# Mutating a minibinder against a glutaredoxin domain-containing protein

The target was a glutaredoxin domain-containing protein from Spirochaetota.

Target sequence: MLKKHERYNMFESIQWLEKEGRGNPAGLTLLTLSTCGFCKSARRYLEERGLAFRYLELNTISPEDKTAIKEEFRAKFERRPSFPTLIIEENRFLVGFNKEQWDEEIFPDNA

Starting binder sequence: QYDIIRIPSDDRDLTYNLAANLRQFGGFEGIEEYEQVLSEDGTEIVIRFRNKNGARERVEEFIRDFIDFFQ

A model of the two together, with the target as the first chain:
């Protein structure tokens, strides 16, 4: 907890929906669209495993917030996001939901 | 009866990424016989499927939301 604020600085002006669980919600940032079925599967995956995370349905937020998210993602990763996108520890990301890939990337010690 | 959706675009990066996302509908409940073609020059996606439970509206809404955000 003492270094939480210093570890995560992406999207500081954005109000995210947060789910309680293990870890810091800013460590798992999920970009979704409300019309995306695989995005719902991705969210359920995180919830069922009791992980803290934050998310938004980007088609439902203000144009200013959409622009800010797009610009920060591109500045960090040099790509435009697709859906779903899971940003992990602000240093890498996964595109699409694949349970086996997510199991390995999020829980590598259980492999 | 088939539903056909044509998605023209002059943004090849958008076209490529949208086409990849649309393939997820091939396993979607209510969509059968899903086929997808991306033109050689990356300027148009054509999808064709049999629609059983009003799934076309969901596909069209996804396309609109994707394009709006991606641009």
């Amino acid at each position: 907890m003492l270094k939480k604020h210093e570890r995560y600085n992406m999207f500081e002006s954005i109000q995210w929906l947060e789910k309680e669980g293990r870890g810091n919600p800013a460590g798992l940032t999920l970009l979704t669209l409300s019309t995306c079925g695989f995005c719902k599967s991705a969210r359920r995956y995180l919830e069922e495993r009791g992980l803290a995370f934050r998310y938004l349905e980007l088609n439902t937020i203000s144009p200013e917030d959409k622009t800010a998210i797009k610009e920060e993602f591109r500045a960090k990763f040099e790509r435009r996001p697709s859906f779903p996108t899971l940003i992990i520890e602000e240093n890498r990301f996964l595109v699409g939901f694949n349970k086996e890939q997510w199991d390995e990337e999020i829980f590598p010690d259980n492999a | 009866q088939y539903d056909i959706i044509r998605i023209p675009s002059d943004d090849r990066d958008l076209t490529y990424n949208l086409a990849a996302n649309l393939r997820q509908f091939g396993g979607f409940e209510g969509i059968e016989e899903y086929e997808q073609v991306l033109s050689e020059d990356g300027t148009e996606i054509v999808i064709r499927f049999r629609n059983k439970n009003g799934a076309r509206e969901r596909v069209e809404e996804f396309i609109r939301d994707f394009i709006d955000f991606f641009q």

All structures and binding outcomes described here were computed, not measured.

## Round 1: D13E+E61R+F70W

D13E+E61R+F70W came out about level with the starting binder in the prediction. In the binder's first helix, D13 had formed a salt bridge with target R80, whereas the longer E13 only grazed it, and the bridge from binder loop residue D11 also disappeared. In the second helix, R61 still rested against target T35 despite the reversed charge, and W70 kept the packing and backbone hydrogen bond to target R80. The starting binder remained the working design.

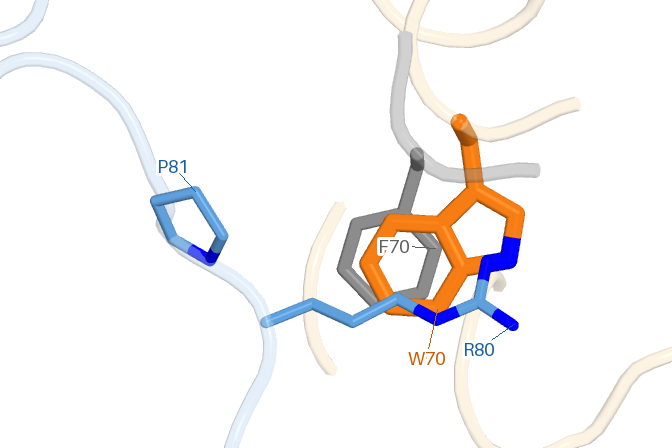
F70W beside target R80 and P81, with the old side chain in gray, the new one in orange and target residues in blue. In every panel, a dashed line is a polar contact in that particular model; some don't hold up in repeat predictions, and the text doesn't count them.

## Round 2: E61Y+F69L+F70Q

E61Y+F69L+F70Q was predicted to destabilize the complex and was not kept. Binder F69 had nestled among target L58, K66, K70, P81 and F83, while E61 and F70 had leaned on target T35 and R80, respectively. The variant could not be placed reliably, so its contacts were unknown. Removing neighboring aromatic rings from the end of the second helix may have cost too much nonpolar packing.

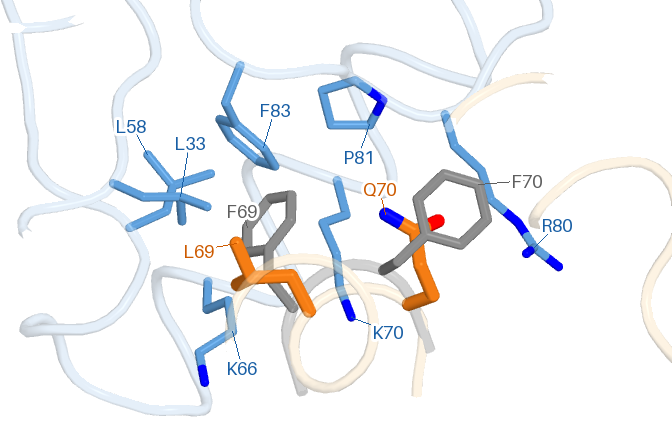
F69L and F70Q with target L58, K66, K70, R80, P81 and F83.

## Round 3: D13E+L14M+F28Y+F70M

In the prediction, D13E+L14M+F28Y+F70M came out ahead, and it became the working design. Binder E13 kept the salt bridge to target R80 and M70 kept the backbone hydrogen bond, although both lost their predecessors' packing against that arginine. Binder M14 brushed it as lightly as leucine had, and position 28 made no consistent target contact before or after. These contacts did not explain the gain.

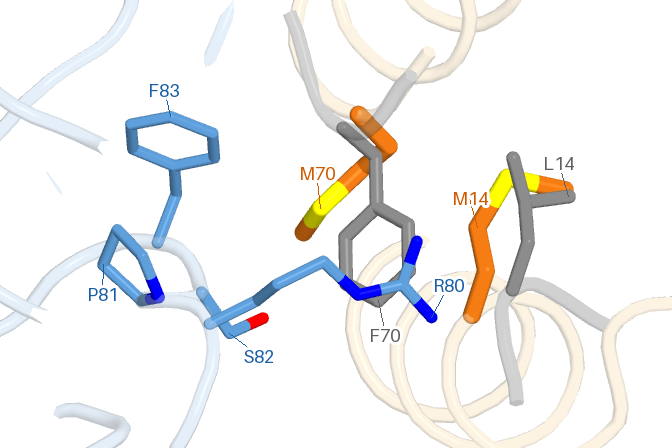
F70M and L14M near target R80, P81, S82 and F83.

## Round 4: N21A+F25Q+E35S

N21A+F25Q+E35S was predicted to stabilize the complex greatly. In the binder's first helix, A21 gave up asparagine's hydrogen bond to the backbone of target F83 and only skimmed that residue. Binder Q25 reached lightly toward target T35, C36, G37 and F38, where phenylalanine had made no lasting contact. Position 35, on the binder's second strand, stayed out of the interface.

Elsewhere, binder E13 gained packing against target R80 and a hydrogen bond to its backbone, and binder Q24 settled against target G96. Less bulk at 21 and 25 may have let the helix seat better, but no single mutation could be credited. All three were carried forward.

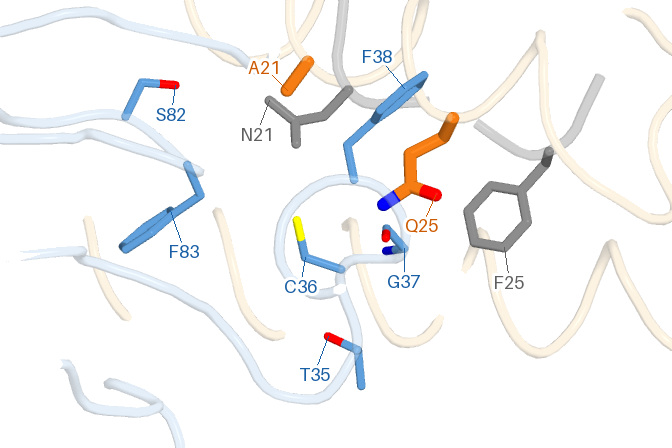
N21A and F25Q with target T35, C36, G37, F38, S82 and F83.

## Round 5: Q36L+V59L+E61A

Q36L+V59L+E61A came out ahead in the prediction and joined the working design. Binder A61 lay against target T35 as glutamate had, suggesting that this contact needed no charge, and binder M70 gained packing with target F83. Binder positions 36 and 59 had no regular contact with the target in either design. Alanine and leucine suit helices, so a firmer second helix was one possible reason for the gain.

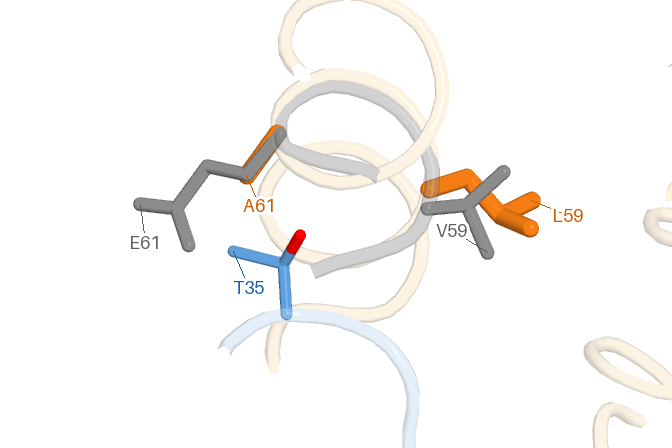
E61A and V59L shown with target T35.

## Round 6: T15M+G27I+Y28T

T15M+G27I+Y28T, all in the first helix, was predicted to stabilize the complex. Binder Y28 had by then come to rest on target G37 and F38, and the smaller threonine preserved that packing. Binder positions 15 and 27 did not consistently engage the target before or after. The contacts offered no clear explanation, though replacing a flexible glycine might have steadied the helix. This variant became the working design.

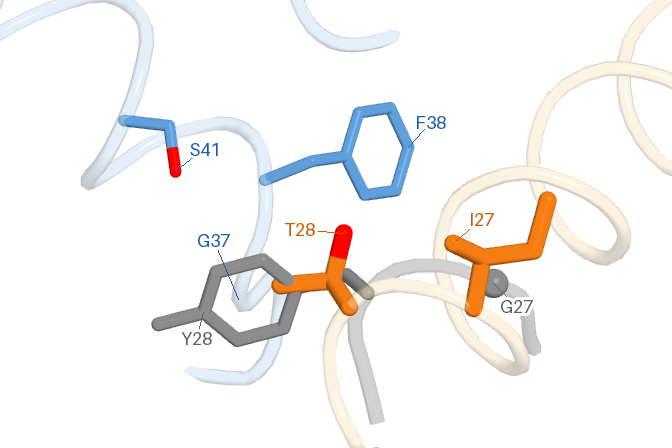
Y28T and G27I alongside target G37, F38 and S41.

## Round 7: D11M+E13D+Q24N

D11M+E13D+Q24N came out far behind in the prediction and was dropped. The uncharged binder M11 lost the salt bridge to target R80, although D13 retained its own. Binder Q24 had packed against target F38 and hydrogen-bonded to the backbone of target F97; N24 made only glancing contacts, probably because it was a carbon shorter.

Nearby, binder N17 lost its packing with target S82, binder T28 its packing with target G37, and binder Q25 a hydrogen bond it had acquired to the target T35 backbone. Much of the first helix appeared to have loosened.

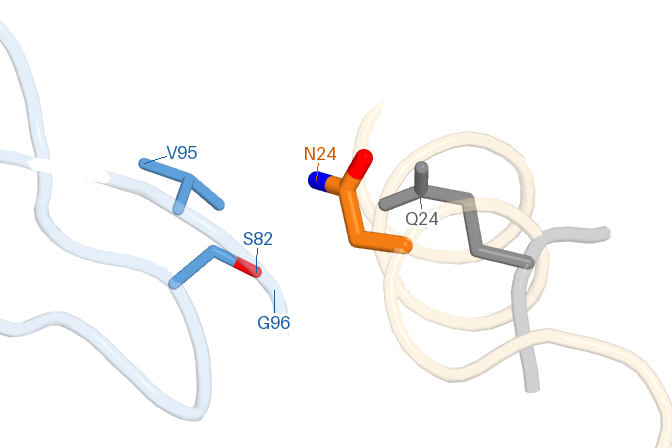
Q24N near target S82, V95 and G96, with the earlier binder superimposed on the new pose.

## Round 8: E29Y+A61D+F69M

A large destabilization was predicted for E29Y+A61D+F69M, so the working design stood. Binder M69 kept most of phenylalanine's contacts but lost target P81, perhaps because a flexible chain covers proline less well than a flat ring does. Binder D61 scarcely reached target T35, where alanine had packed, and Y29 traded glutamate's faint contact with target G37 for one with T35. Binder D65 also lost its packing against target L33.

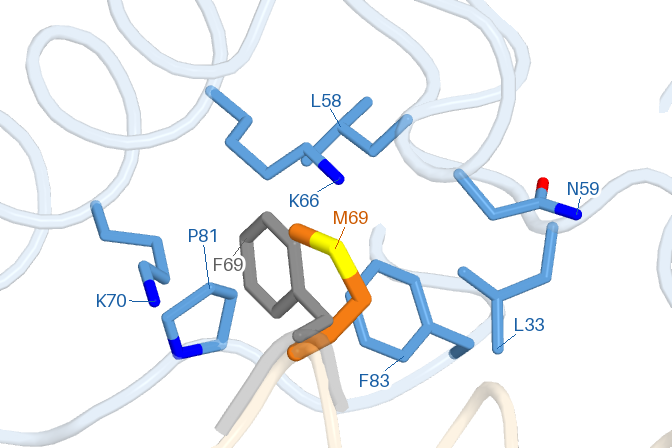
F69M among target L58, K66, K70, P81 and F83.

## Round 9: D11A+Q25N+M70L

D11A+Q25N+M70L was predicted to destabilize the complex severely and was set aside. No trustworthy bound arrangement emerged, leaving only the old contacts as clues. Binder Q25 had hydrogen-bonded to the backbones of target T35 and G37, which a shorter amide might not reach. Alanine could not replace the salt bridge from binder D11 to target R80, and branched leucine may have fitted target R80 and F83 less well than binder M70.

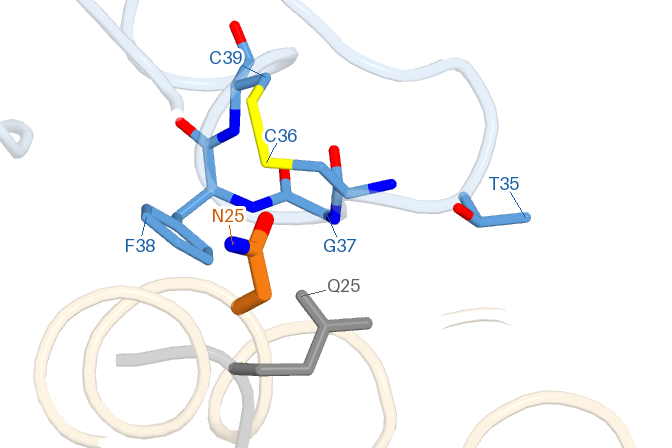
Q25N beside target T35, C36, G37 and F38, with the variant overlaid on the earlier design's pose.

## Round 10: E13Q+D65S+F66Y+M70I

The prediction put E13Q+D65S+F66Y+M70I far behind the working design, which stayed unchanged. The variant's position on the target was uncertain. Binder D65 had hydrogen-bonded to target T35 and N59, a span that serine might not cover, and E13Q removed a charge paired with target R80. The other mutations altered binder F66 and M70, both of which had lain against target F83, so polar and nonpolar contacts were at risk together.

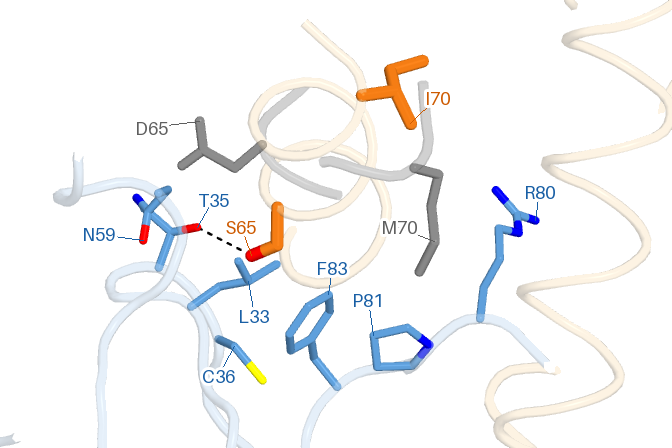
D65S and M70I with target L33, T35, N59, R80 and F83.

## Round 11: M14E+F62Y+F69L

M14E+F62Y+F69L was predicted to destabilize the complex strongly and was discarded. Its contacts could not be modelled with confidence. Binder F62 had rested on target L33, T35, C36 and F38, a largely nonpolar patch where tyrosine's hydroxyl might have been costly to bury. F69L removed the ring beside target P81 and F83, as in round 2, while M14E put a charge where methionine had only brushed target R80.

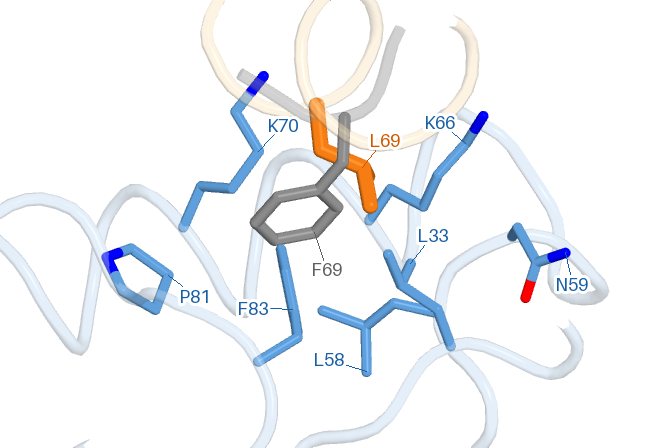
F69L amid target L58, K66, K70, P81 and F83.

## Round 12: E13S+A21L+Q24E+F62I

With E13S+A21L+Q24E+F62I, the binder came out far behind in the prediction, and nothing was carried forward. There was no dependable model of the new interface. Binder S13 lacked the charge to pair with target R80, and E24 lacked the amide donor that may have served the bond to the target F97 backbone. Binder L21 added bulk near target F38 and F83, while I62 replaced the ring beside target C36. Any of these could have contributed.

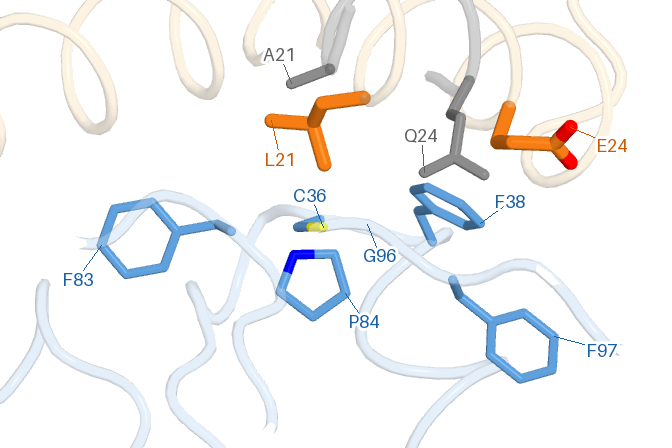
Q24E and A21L near target F38, F83, P84, G96 and F97.

## Round 13: E29Y+F69S+Q71S

E29Y+F69S+Q71S was predicted to destabilize the complex greatly and was not adopted. How the variant sat on the target was unresolved. Binder E29 had only grazed target G37, and the terminal Q71 had made a backbone hydrogen bond to target K70. F69S seemed the likeliest cause, since a small polar serine could hardly reproduce the ring's broad packing, but it was not tested alone.

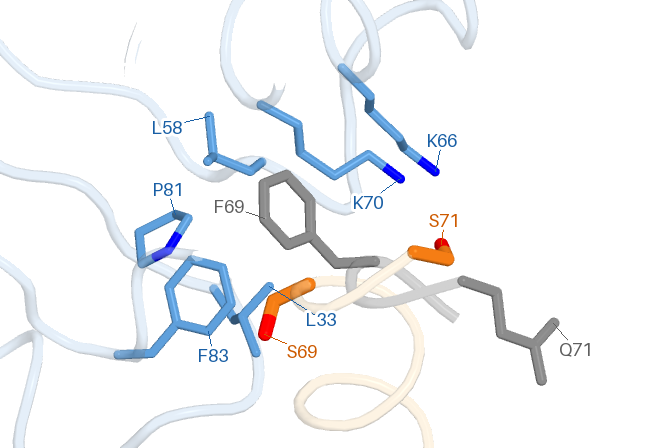
F69S and Q71S with target L58, K66, K70, P81 and F83, the variant superimposed on the earlier design's pose.

## Round 14: A21Q+F62T+D65V

A21Q+F62T+D65V fell far behind in the prediction, leaving the working design in place. No convincing placement was found. Valine's side chain could not supply the hydrogen bonds from binder D65 to target T35 and N59, and threonine offered much less surface than binder F62. Both new residues also branch near the backbone, which tends to disfavor helices. Binder Q21 may additionally have crowded target F38 and F83, which alanine had just touched.

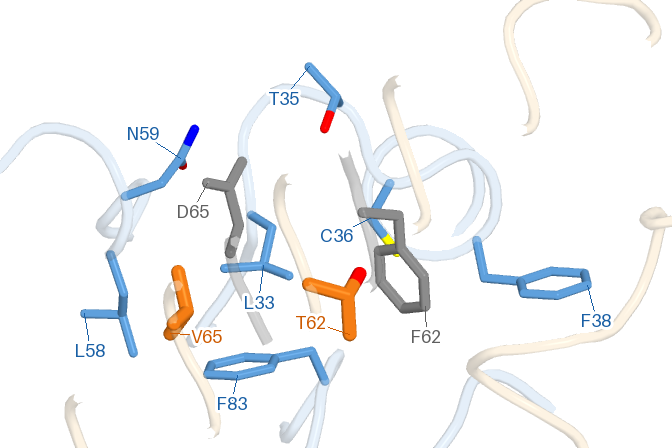
D65V and F62T beside target L33, T35, C36, F38 and N59.

## Round 15: D11S+Q24N+E29K

D11S+Q24N+E29K was predicted to destabilize the complex sharply and was left out. Its bound geometry was too uncertain to read. As in round 7, the binder lost an acidic partner for target R80 along with the glutamine that had reached the target F97 backbone. The repeat suggested that at least one of those mattered, although E29K also reversed a charge near target G37.

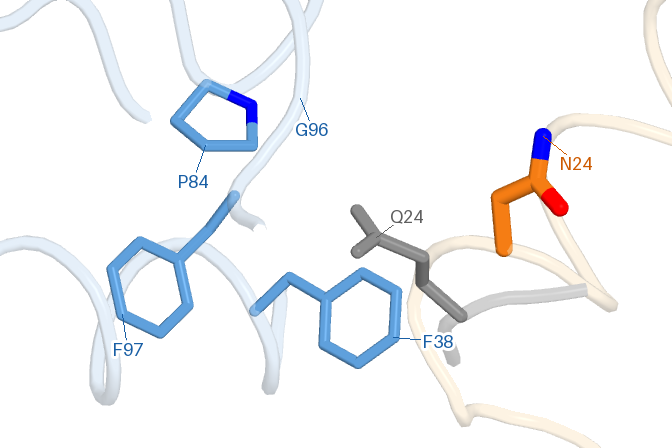
Q24N with target F38, P84, G96 and F97.

## Round 16: E13I+M14E+A21W+F62M

E13I+M14E+A21W+F62M came out far behind in the prediction and was not retained. Binder W21 reached further than alanine, packing against target L33 and hydrogen-bonding to the target F83 backbone, to which binder Q25 also gained a bond. However, binder I13 and E14 lost touch with target R80, and the D11 salt bridge went too. Of the patch that binder F62 had covered, M62 held only target T35. Binder N17 and Q24 also lost their packing with target S82 and F38, respectively. The new contacts apparently could not repay these losses.

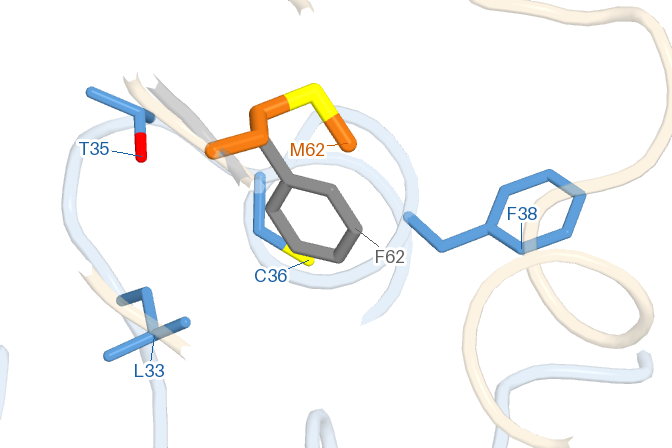
F62M next to target L33, T35, C36 and F38.

## Round 17: M14L+F66Y+M70L

For M14L+F66Y+M70L, the prediction was a much less stable complex, and the working design was kept. Binder Y66 retained phenylalanine's packing with target L33 and F83 and added packing and a hydrogen bond to target S82, while binder Q24 gained contact with target G96. Binder L70 still leaned on target R80 but lost its backbone hydrogen bond there and its packing with target F83. Binder L14 grazed R80 as methionine had. The losses at 70, or the cost of stripping water from the new hydroxyl, may have outweighed the gains.

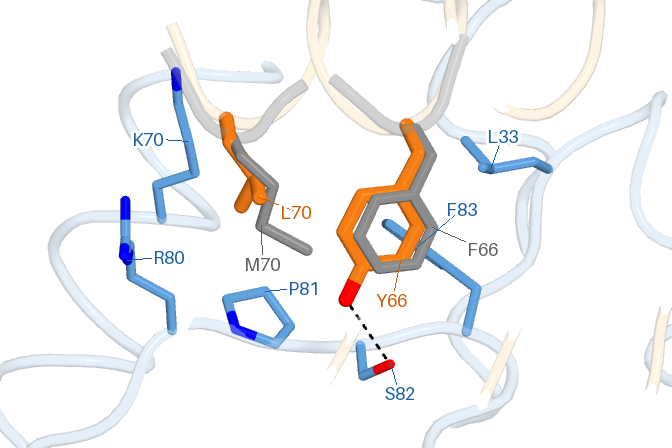
F66Y and M70L among target L33, R80, P81, S82 and F83.

## Round 18: D11K+Q24N+Q25L+F66Y

D11K+Q24N+Q25L+F66Y was predicted to destabilize the complex heavily and was not carried forward. Without a reliable structure, the reasons could only be inferred. Binder K11 put a positive charge where aspartate had paired with target R80. N24 shortened the binder's reach toward target F97, and the L25 side chain could not hydrogen-bond to the target T35 and G37 backbone. F66Y again added a hydroxyl near target L33 and F83.

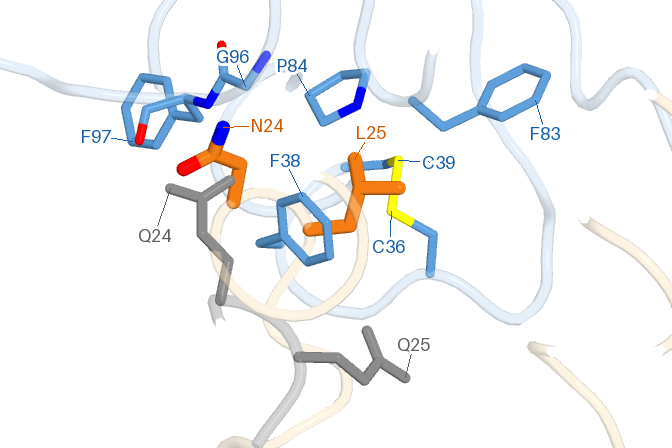
Q25L and Q24N near target C36, F38, G96 and F97, with the variant placed on the earlier design's pose.

## The final design

The best design was the one from round 6, which accumulated the mutations of rounds 3 to 6: D13E+L14M+T15M+N21A+F25Q+G27I+F28T+E35S+Q36L+V59L+E61A+F70M. It came out far ahead of the starting binder in the prediction, with a confidently modelled interface.

Final binder sequence: QYDIIRIPSDDREMMYNLAAALRQQGITEGIEEYSLVLSEDGTEIVIRFRNKNGARERLEAFIRDFIDFMQ

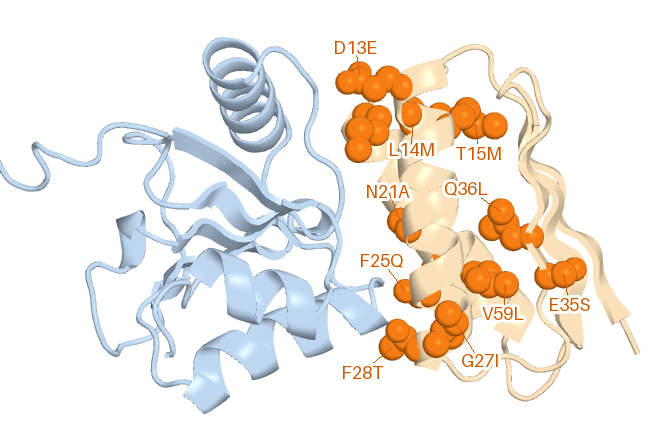
The whole final complex, with the target in pale blue, the binder in pale orange and side chains that differ from the start as orange spheres.

## What this target wants from a binder

Because mutations always came in groups, preferences at single positions remained inferences. In and before the binder's first helix, the predictions favored acidic residues at 11 and 13 to pair with target R80. They favored glutamines at 24 and 25, which lay against target F38 and reached the target backbone at F97, T35 and G37. A small alanine at binder position 21 and a threonine at 28 accompanied them.

In the binder's second helix, the predictions favored phenylalanines: F62 on target L33, T35, C36 and F38; F66 on target L33 and F83; and F69 among target L58, K66, K70, P81 and F83. Binder D65 supplied hydrogen bonds to target T35 and N59, alanine sufficed at 61, and a flexible methionine at 70 suited target R80 and F83.

The predictions disfavored combinations that removed the binder's acidic charges at 11 or 13, shortened or replaced its glutamines at 24 or 25, enlarged A21, or replaced D65 or any of those phenylalanines, even with tyrosine. Keeping this network intact was favored over adding new hydrogen bonds at its expense.